An isoleucine on a helix of the target, an Enterococcus NUMOD4 domain-containing protein, sits in a small hydrophobic patch bordered by arginines. A 69-residue helical minibinder is modelled against this site, and we compare a ranked series of its variants. All structures and outcomes here come from computation, not from experiment.

Target sequence: DKMMQKEIWRPIKGYEGLYEISNLGKIKSNFRQGSTTDFLKISNNGNGYMMVRLCKNGKAKKYYLHRLLAQTFIDNPEDKPQVNHINENRSDNRLENLEWVTQKENNNHGNHNLNSAISKRSGKAKKIVQLDLDGNELGRFDFLIEAAKTVNGNSINISRAARNIRNRETAYGYKWRYE

Starting binder: DDDEEEDDPSIQELALLIAQDAIAELGPDGMPNQEVLDDIQSIIEDAGPEERRIFRRARRIVRRAIREQ

A model of the two together, with the target as the first chain:
Amino acid sequence: DKMMQKEIWRPIKGYEGLYEISNLGKIKSNFRQGSTTDFLKISNNGNGYMMVRLCKNGKAKKYYLHRLLAQTFIDNPEDKPQVNHINENRSDNRLENLEWVTQKENNNHGNHNLNSAISKRSGKAKKIVQLDLDGNELGRFDFLIEAAKTVNGNSINISRAARNIRNRETAYGYKWRYE
Amino acid sequence: DDDEEEDDPSIQELALLIAQDAIAELGPDGMPNQEVLDDIQSIIEDAGPEERRIFRRARRIVRRAIREQ
């Protein structure tokens, strides 16, 4: 069996001269202190996505590996905004498993939001219910933004609690529910 | 779905606050990430027309920030 894939290295956009990324998902730094190739640590963000930390001008930023790979190696002539894992395995960042998608295409992948899409098409918005920790209703809001303002909080955190995203049951000392 | 409400400053102001607030929750680094986009998408799917415009704009702001990394 011959060498199945030739490794190709390219500069990361915005980090030219500092970092390169390979088509196999490795990242190396160009501030060489030795001749050995030291690859950057790639870590899981706790939700399956692989991340890398890049430093420029004394500032460090985290980036999704799949997005860096797609930006570097996968043509995007339609300027689609998102990168999708075709097999839905967020840690599988082989180039053949990545594709540029629109938000609509990404929402239709997997069919998990069909009932939510039907509700949105009917035009009826879900309300937000604020509950104490014992489950007693304290208030209702027509708008998520309104609920967030009431607790001086982040709309997204309230939504996470209401959806039990990543086992979150509470936000700002309350339970939350959509209705 | 990507209808442009570019000239409505109240939508832009609220969307910017939501995006900045979401990024600030990513820890001291403040980096935009795909997880935030997924969470905003879920909000959009349950939102009424008024909030949907705001959260779609917030999603665009976060998406642009990720792209420019």
């Amino acid at each position: 069996d011959k060498m199945m894939q030739k490794e190709i290295w390219r500069p990361i956009k915005g980090y030219e001269g500092l970092y390169e990324i390979s088509n196999l998902g490795k990242i190396k730094s160009n501030f060489r202190q030795g001749s050995t190739t030291d690859f950057l640590k790639i870590s899981n963000n706790g939700n399956g996505y692989m991340m890398v930390r890049l430093c420029k001008n004394g500032k460090a930023k985290k980036y999704y590996l799949h997005r860096l790979l797609a930006q570097t190696f996968i043509d995007n002539p339609e300027d689609k905004p998102q990168v999708n894992h075709i097999n839905e395995n967020r840690s599988d960042n082989r180039l053949e498993n990545l594709e540029w998608v629109t938000q609509k295409e990404n929402n239709n992948h997997g069919n998990h939001n069909l009932n939510s899409a039907i509700s949105k098409r009917s035009g009826k918005a879900k309300k937000i219910v604020q509950l104490d920790l014992d489950g007693n209703e304290l208030g209702r809001f027509d708008f998520l933004i309104e609920a967030a303002k009431t607790v001086n909080g982040n709309s997204i955190n309230i939504s996470r609690a209401a959806r039990n995203i990543r086992n979150r049951e509470t936000a700002y000392g309350y339970k939350w529910r959509y209705e | 779905d990507d209808d442009e409400e570019e000239d409505d400053p109240s939508i832009q102001e609220l969307a910017l606050l939501i995006a900045q607030d979401a990024i600030a929750e990513l820890g001291p680094d403040g980096m935009p990430n795909q997880e935030v986009l997924d969470d905003i998408q879920s909000i959009i799917e349950d939102a009424g027309p008024e909030e949907r415009r705001i959260f779609r704009r917030a999603r665009r702001i976060v998406r642009r920030a990720i792209r420019e990394q």

That isoleucine is I156. Together with the target's L144 and I145, it is covered by the binder's I18, I40, I43, I54 and F55, while acidic binder residues face the target's K126, R160, R163 and R166. Each design is compared with the parent, meaning the best design so far.

Is E51Y a stronger binder, a weaker one, or no different? Much weaker, the prediction says. In the parent, E51 on binder helix 3 rests against the target's F143, L144 and I145 and hydrogen bonds to the backbone of the last two. With tyrosine, no reliable binding arrangement emerges, probably because the ring cannot reproduce those bonds.

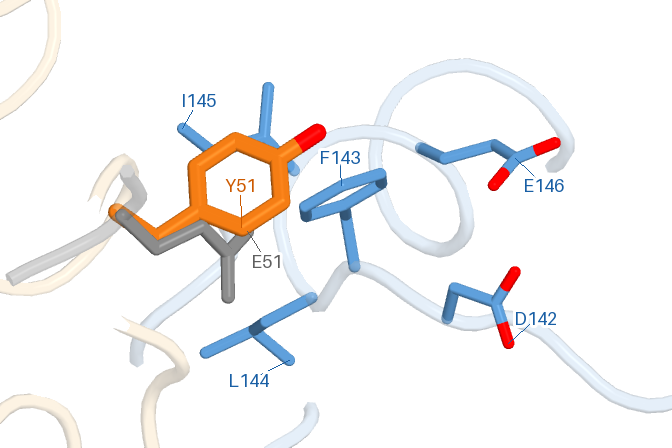
E51Y beside target residues F143, L144 and I145, with the old side chain in gray, the new one in orange and the target's residues in blue. Each close-up shows one of several predicted models, with close polar atoms joined by dashes; a bond that most other predictions lack is treated as absent in the text.

True or false: E45Q boosts affinity for the target? False; predicted affinity stays about level. E45 on binder helix 2 only grazes the target's N113 and K120, so there seems little to lose. Glutamine finds no lasting partner, the binder shifts, and the parent is kept.

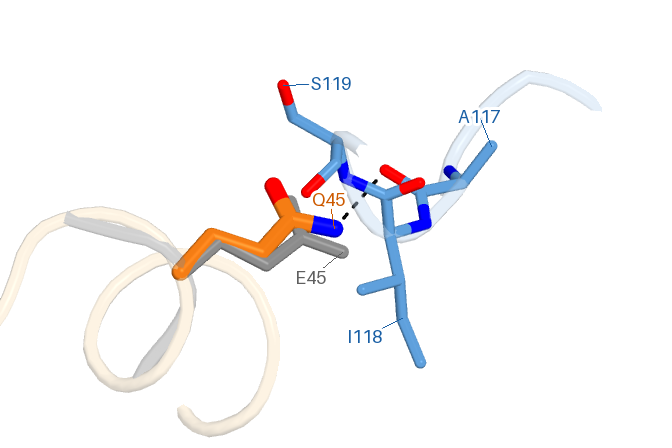
E45Q with target residues A117, I118 and S119.

Does M31Y strengthen binding? No, modelled binding stays about the same. M31 on binder helix 2 lies against the target's K61 and K62, whereas tyrosine makes no consistent contact in a shifted pose. The methionine's contacts appear dispensable, but the mutation is not carried forward.

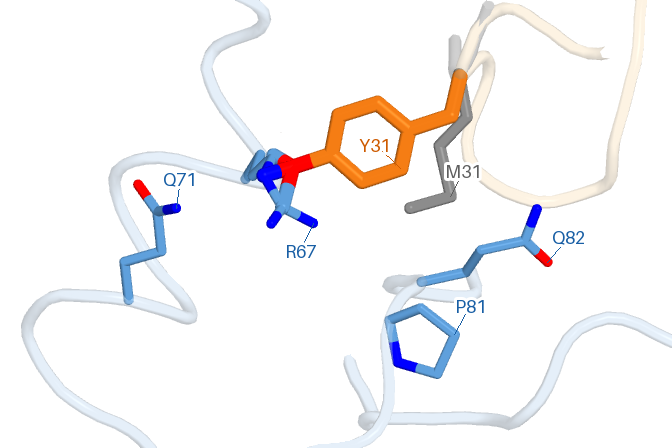
M31Y with target residues R67, Q71, P81 and Q82.

Where does A22S belong: stronger, weaker or unchanged? Its predicted binding is far weaker. A22 on binder helix 1 lightly brushes the target's N154 and I156, and the serine design cannot be placed with confidence. So faint a contact does not explain the loss, though a hydroxyl may sit poorly beside the hydrophobic patch, and serine favors helices less than alanine does.

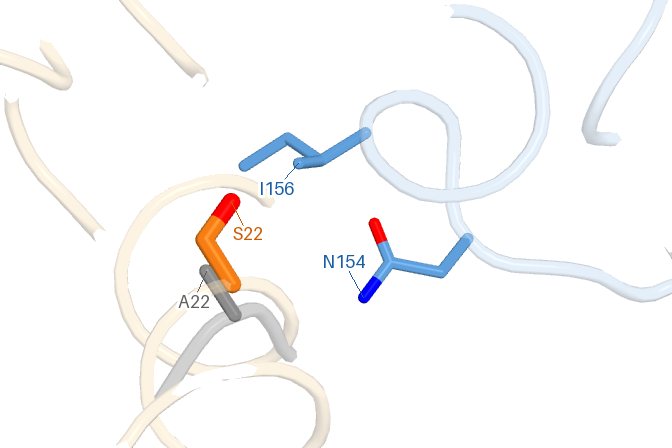
A22S near target residues N154 and I156.

True or false: E25W raises affinity? False; computed affinity drops sharply. From binder helix 1, E25 touches the target's N154, hydrogen bonds to N157 and forms a salt bridge with R160. Tryptophan brings bulk and no charge to this polar spot, which may be why the design has no dependable pose.

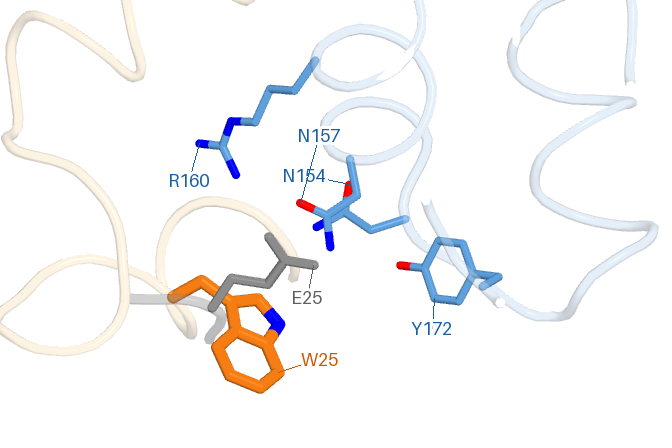
E25W among target residues N154, N157, R160 and Y172.

Does E51I tighten the binder's hold? No, binding is predicted to get much weaker, with no well-defined complex. Isoleucine might seem a natural partner for the target's F143, L144 and I145, but its side chain cannot accept hydrogen bonds from their backbone. This suggests that glutamate supplies more than packing.

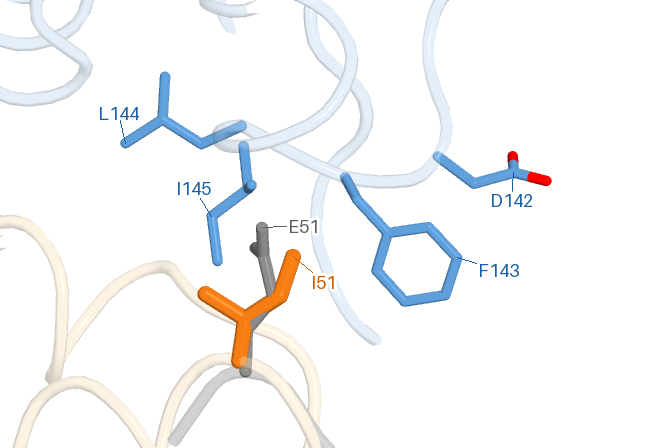
E51I beside target residues D142, F143, L144 and I145.

Stronger, weaker or no change: which bin takes D39E? Weaker, by a large computed margin. D39 on binder helix 2 nestles against the target's I156 and R160 and makes salt bridges with both R160 and R166. Glutamate keeps the charge, yet the binder's placement becomes uncertain. The extra methylene plausibly pushes the carboxylate out of position between the arginines.

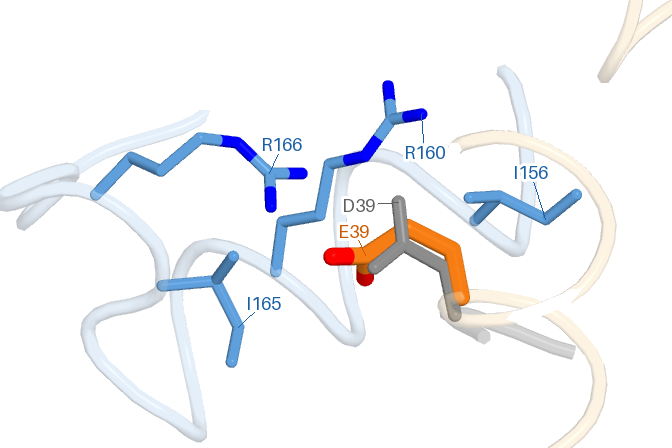
D39E with target residues I156, R160, I165 and R166.

True or false: E35R improves affinity? False; expected affinity goes down. E35 on binder helix 2 just reaches the target's R166, and the arginine design settles into no trustworthy pose. Charges act at a distance, so repulsion from R166 is a likely cause even though the original contact is light.

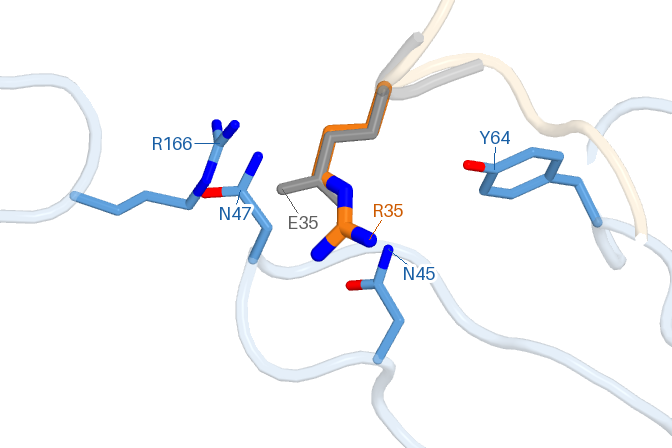
E35R with target residues N45, N47, Y64 and R166.

Does E51W make binding stronger? No, modelled binding is far weaker, and no convincing complex replaces the parent's. Tyrosine, isoleucine and tryptophan all lack the carboxylate that bonds to the backbone of the target's L144 and I145. Those residues begin a helix, where exposed backbone NH groups probably favor an acidic partner.

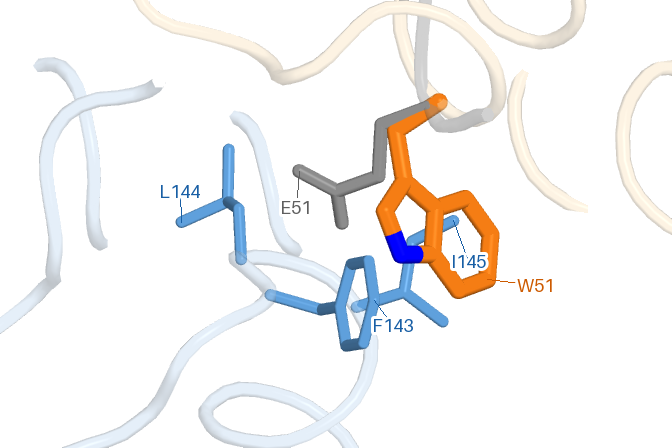
E51W beside target residues F143, L144 and I145.

Would you sort D29V as stronger, weaker or unchanged? It is predicted to be weaker. D29, in the loop between binder helices 1 and 2, makes only glancing contact with the target's K62, and with valine the pose is in doubt. Lost charge attraction or a strained loop could be responsible, but the contacts do not settle it.

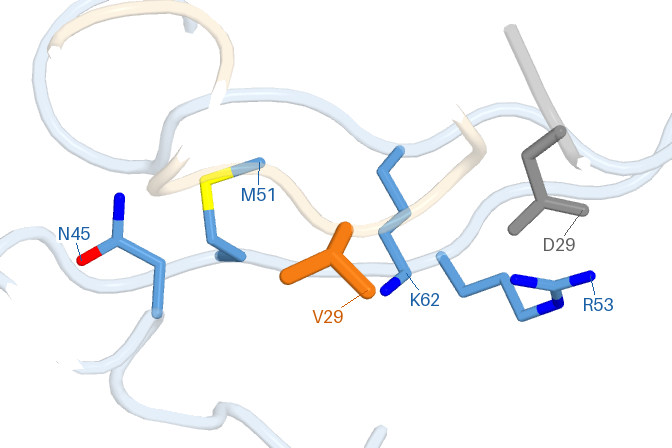
D29V with target residues N45, M51, R53 and K62.

True or false: E45Y increases affinity? False; computed affinity holds roughly steady, and the parent stays. The faint contacts with the target's N113 and K120 disappear, the binder shifts, and tyrosine gains no stable partner. As with glutamine, this helix 2 position seems to contribute little.

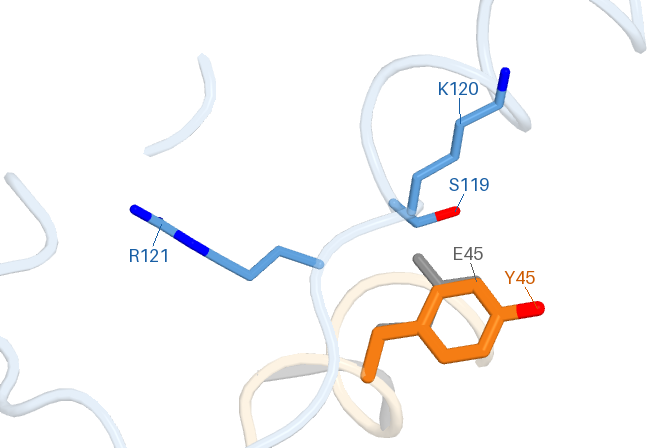
E45Y with target residues S119, K120 and R121.

Does R52E strengthen the interaction? No, predicted binding is about the same, although the pose moves. Neither arginine nor glutamate at this position on binder helix 3 keeps in touch with the target, which may explain why reversing the charge is tolerated right next to E51. The mutation is left behind.

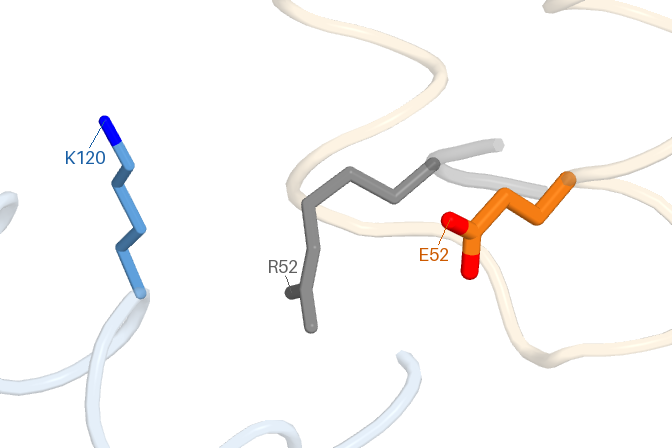
R52E with target residue K120.

Is S42L stronger, weaker or much the same? Stronger in the prediction, and it becomes the new parent. S42 on binder helix 2 leans on the target's R163 and hydrogen bonds to it through the binder's backbone. Leucine keeps both interactions as the pose shifts. The unchanged contacts leave the gain unexplained, but leucine may cover the arginine's hydrocarbon stem better or steady the binder's helix.

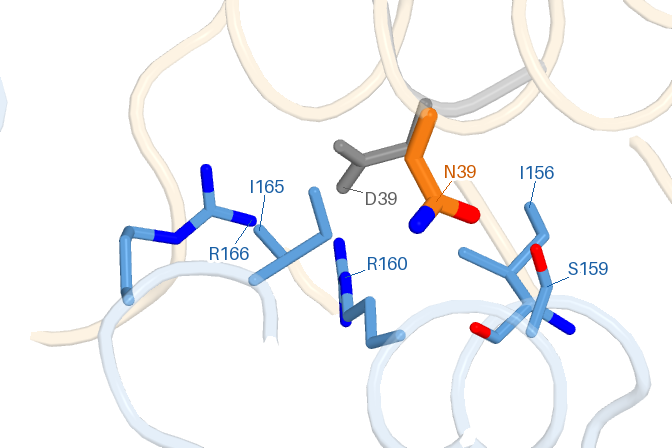
D39N with target residues I156, S159, R160, I165 and R166.

Returning to the starting design, against which S42L is also judged, true or false: D39N boosts affinity? False; predicted affinity falls steeply, with no reliable pose. Asparagine is about the size of aspartate but cannot form its salt bridges with the target's R160 and R166. Together with D39E, this suggests that binder position 39 needs both a negative charge and a short reach. D39 is kept, and the parent carries only S42L.

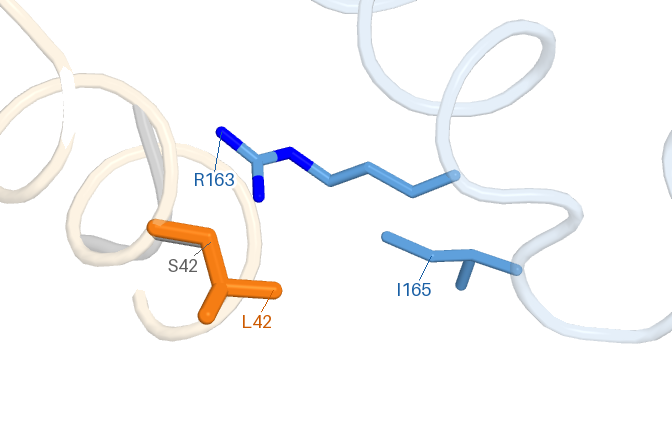
S42L beside target residues R163 and I165.

Does adding G30P to the S42L parent strengthen binding? Yes, modelled binding is stronger, and the mutation is kept. Position 30 lies at the start of binder helix 2, where neither glycine nor proline has a persistent target contact. The binder adopts a different pose, so the benefit is presumably indirect: proline suits the first turn of a helix and may stiffen its junction with the loop.

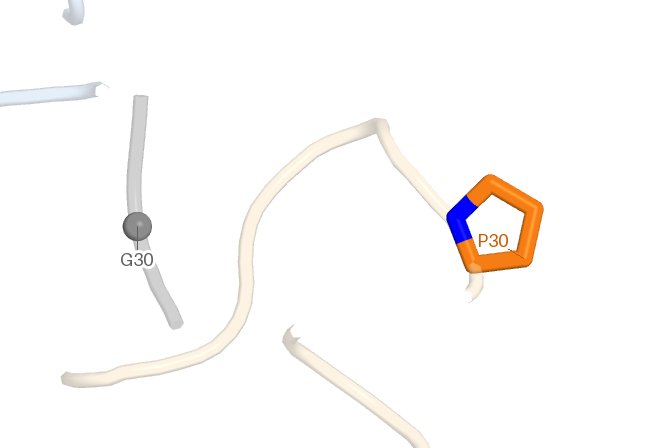
G30P, with no target residue near enough to be drawn.

The best design overall carries S42L and G30P. It ranks far above the start, and its interface is predicted with confidence.

Final binder: DDDEEEDDPSIQELALLIAQDAIAELGPDPMPNQEVLDDIQLIIEDAGPEERRIFRRARRIVRRAIREQ

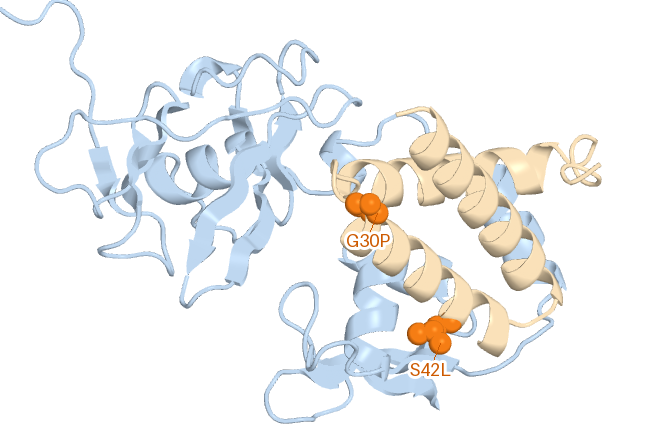
The final complex, with the target in pale blue, the binder in pale orange and the side chains changed by S42L and G30P as orange spheres.

The predictions favor a binder with a hydrophobic center and precisely placed acids around it. In the best design, the binder's I18, I40, I43, I54 and F55 cover the target's L144, I145 and I156, although none of these five is varied here. Binder position 51 calls for glutamate to meet the backbone of the target's L144 and I145, position 39 for aspartate to bridge R160 and R166, and position 25 for an acid facing R160. The binder's D46, also untested, pairs with the target's K126 and R163.

Elsewhere on the binder, the predictions prefer leucine at 42 and proline at 30, while positions 31, 45 and 52 tolerate the mutations tried without gaining from them. They argue against trading the anchoring glutamates for aromatic or hydrophobic residues, lengthening or neutralizing D39, putting serine at 22 or valine at 29, and placing a positive charge at 35, opposite the target's R166.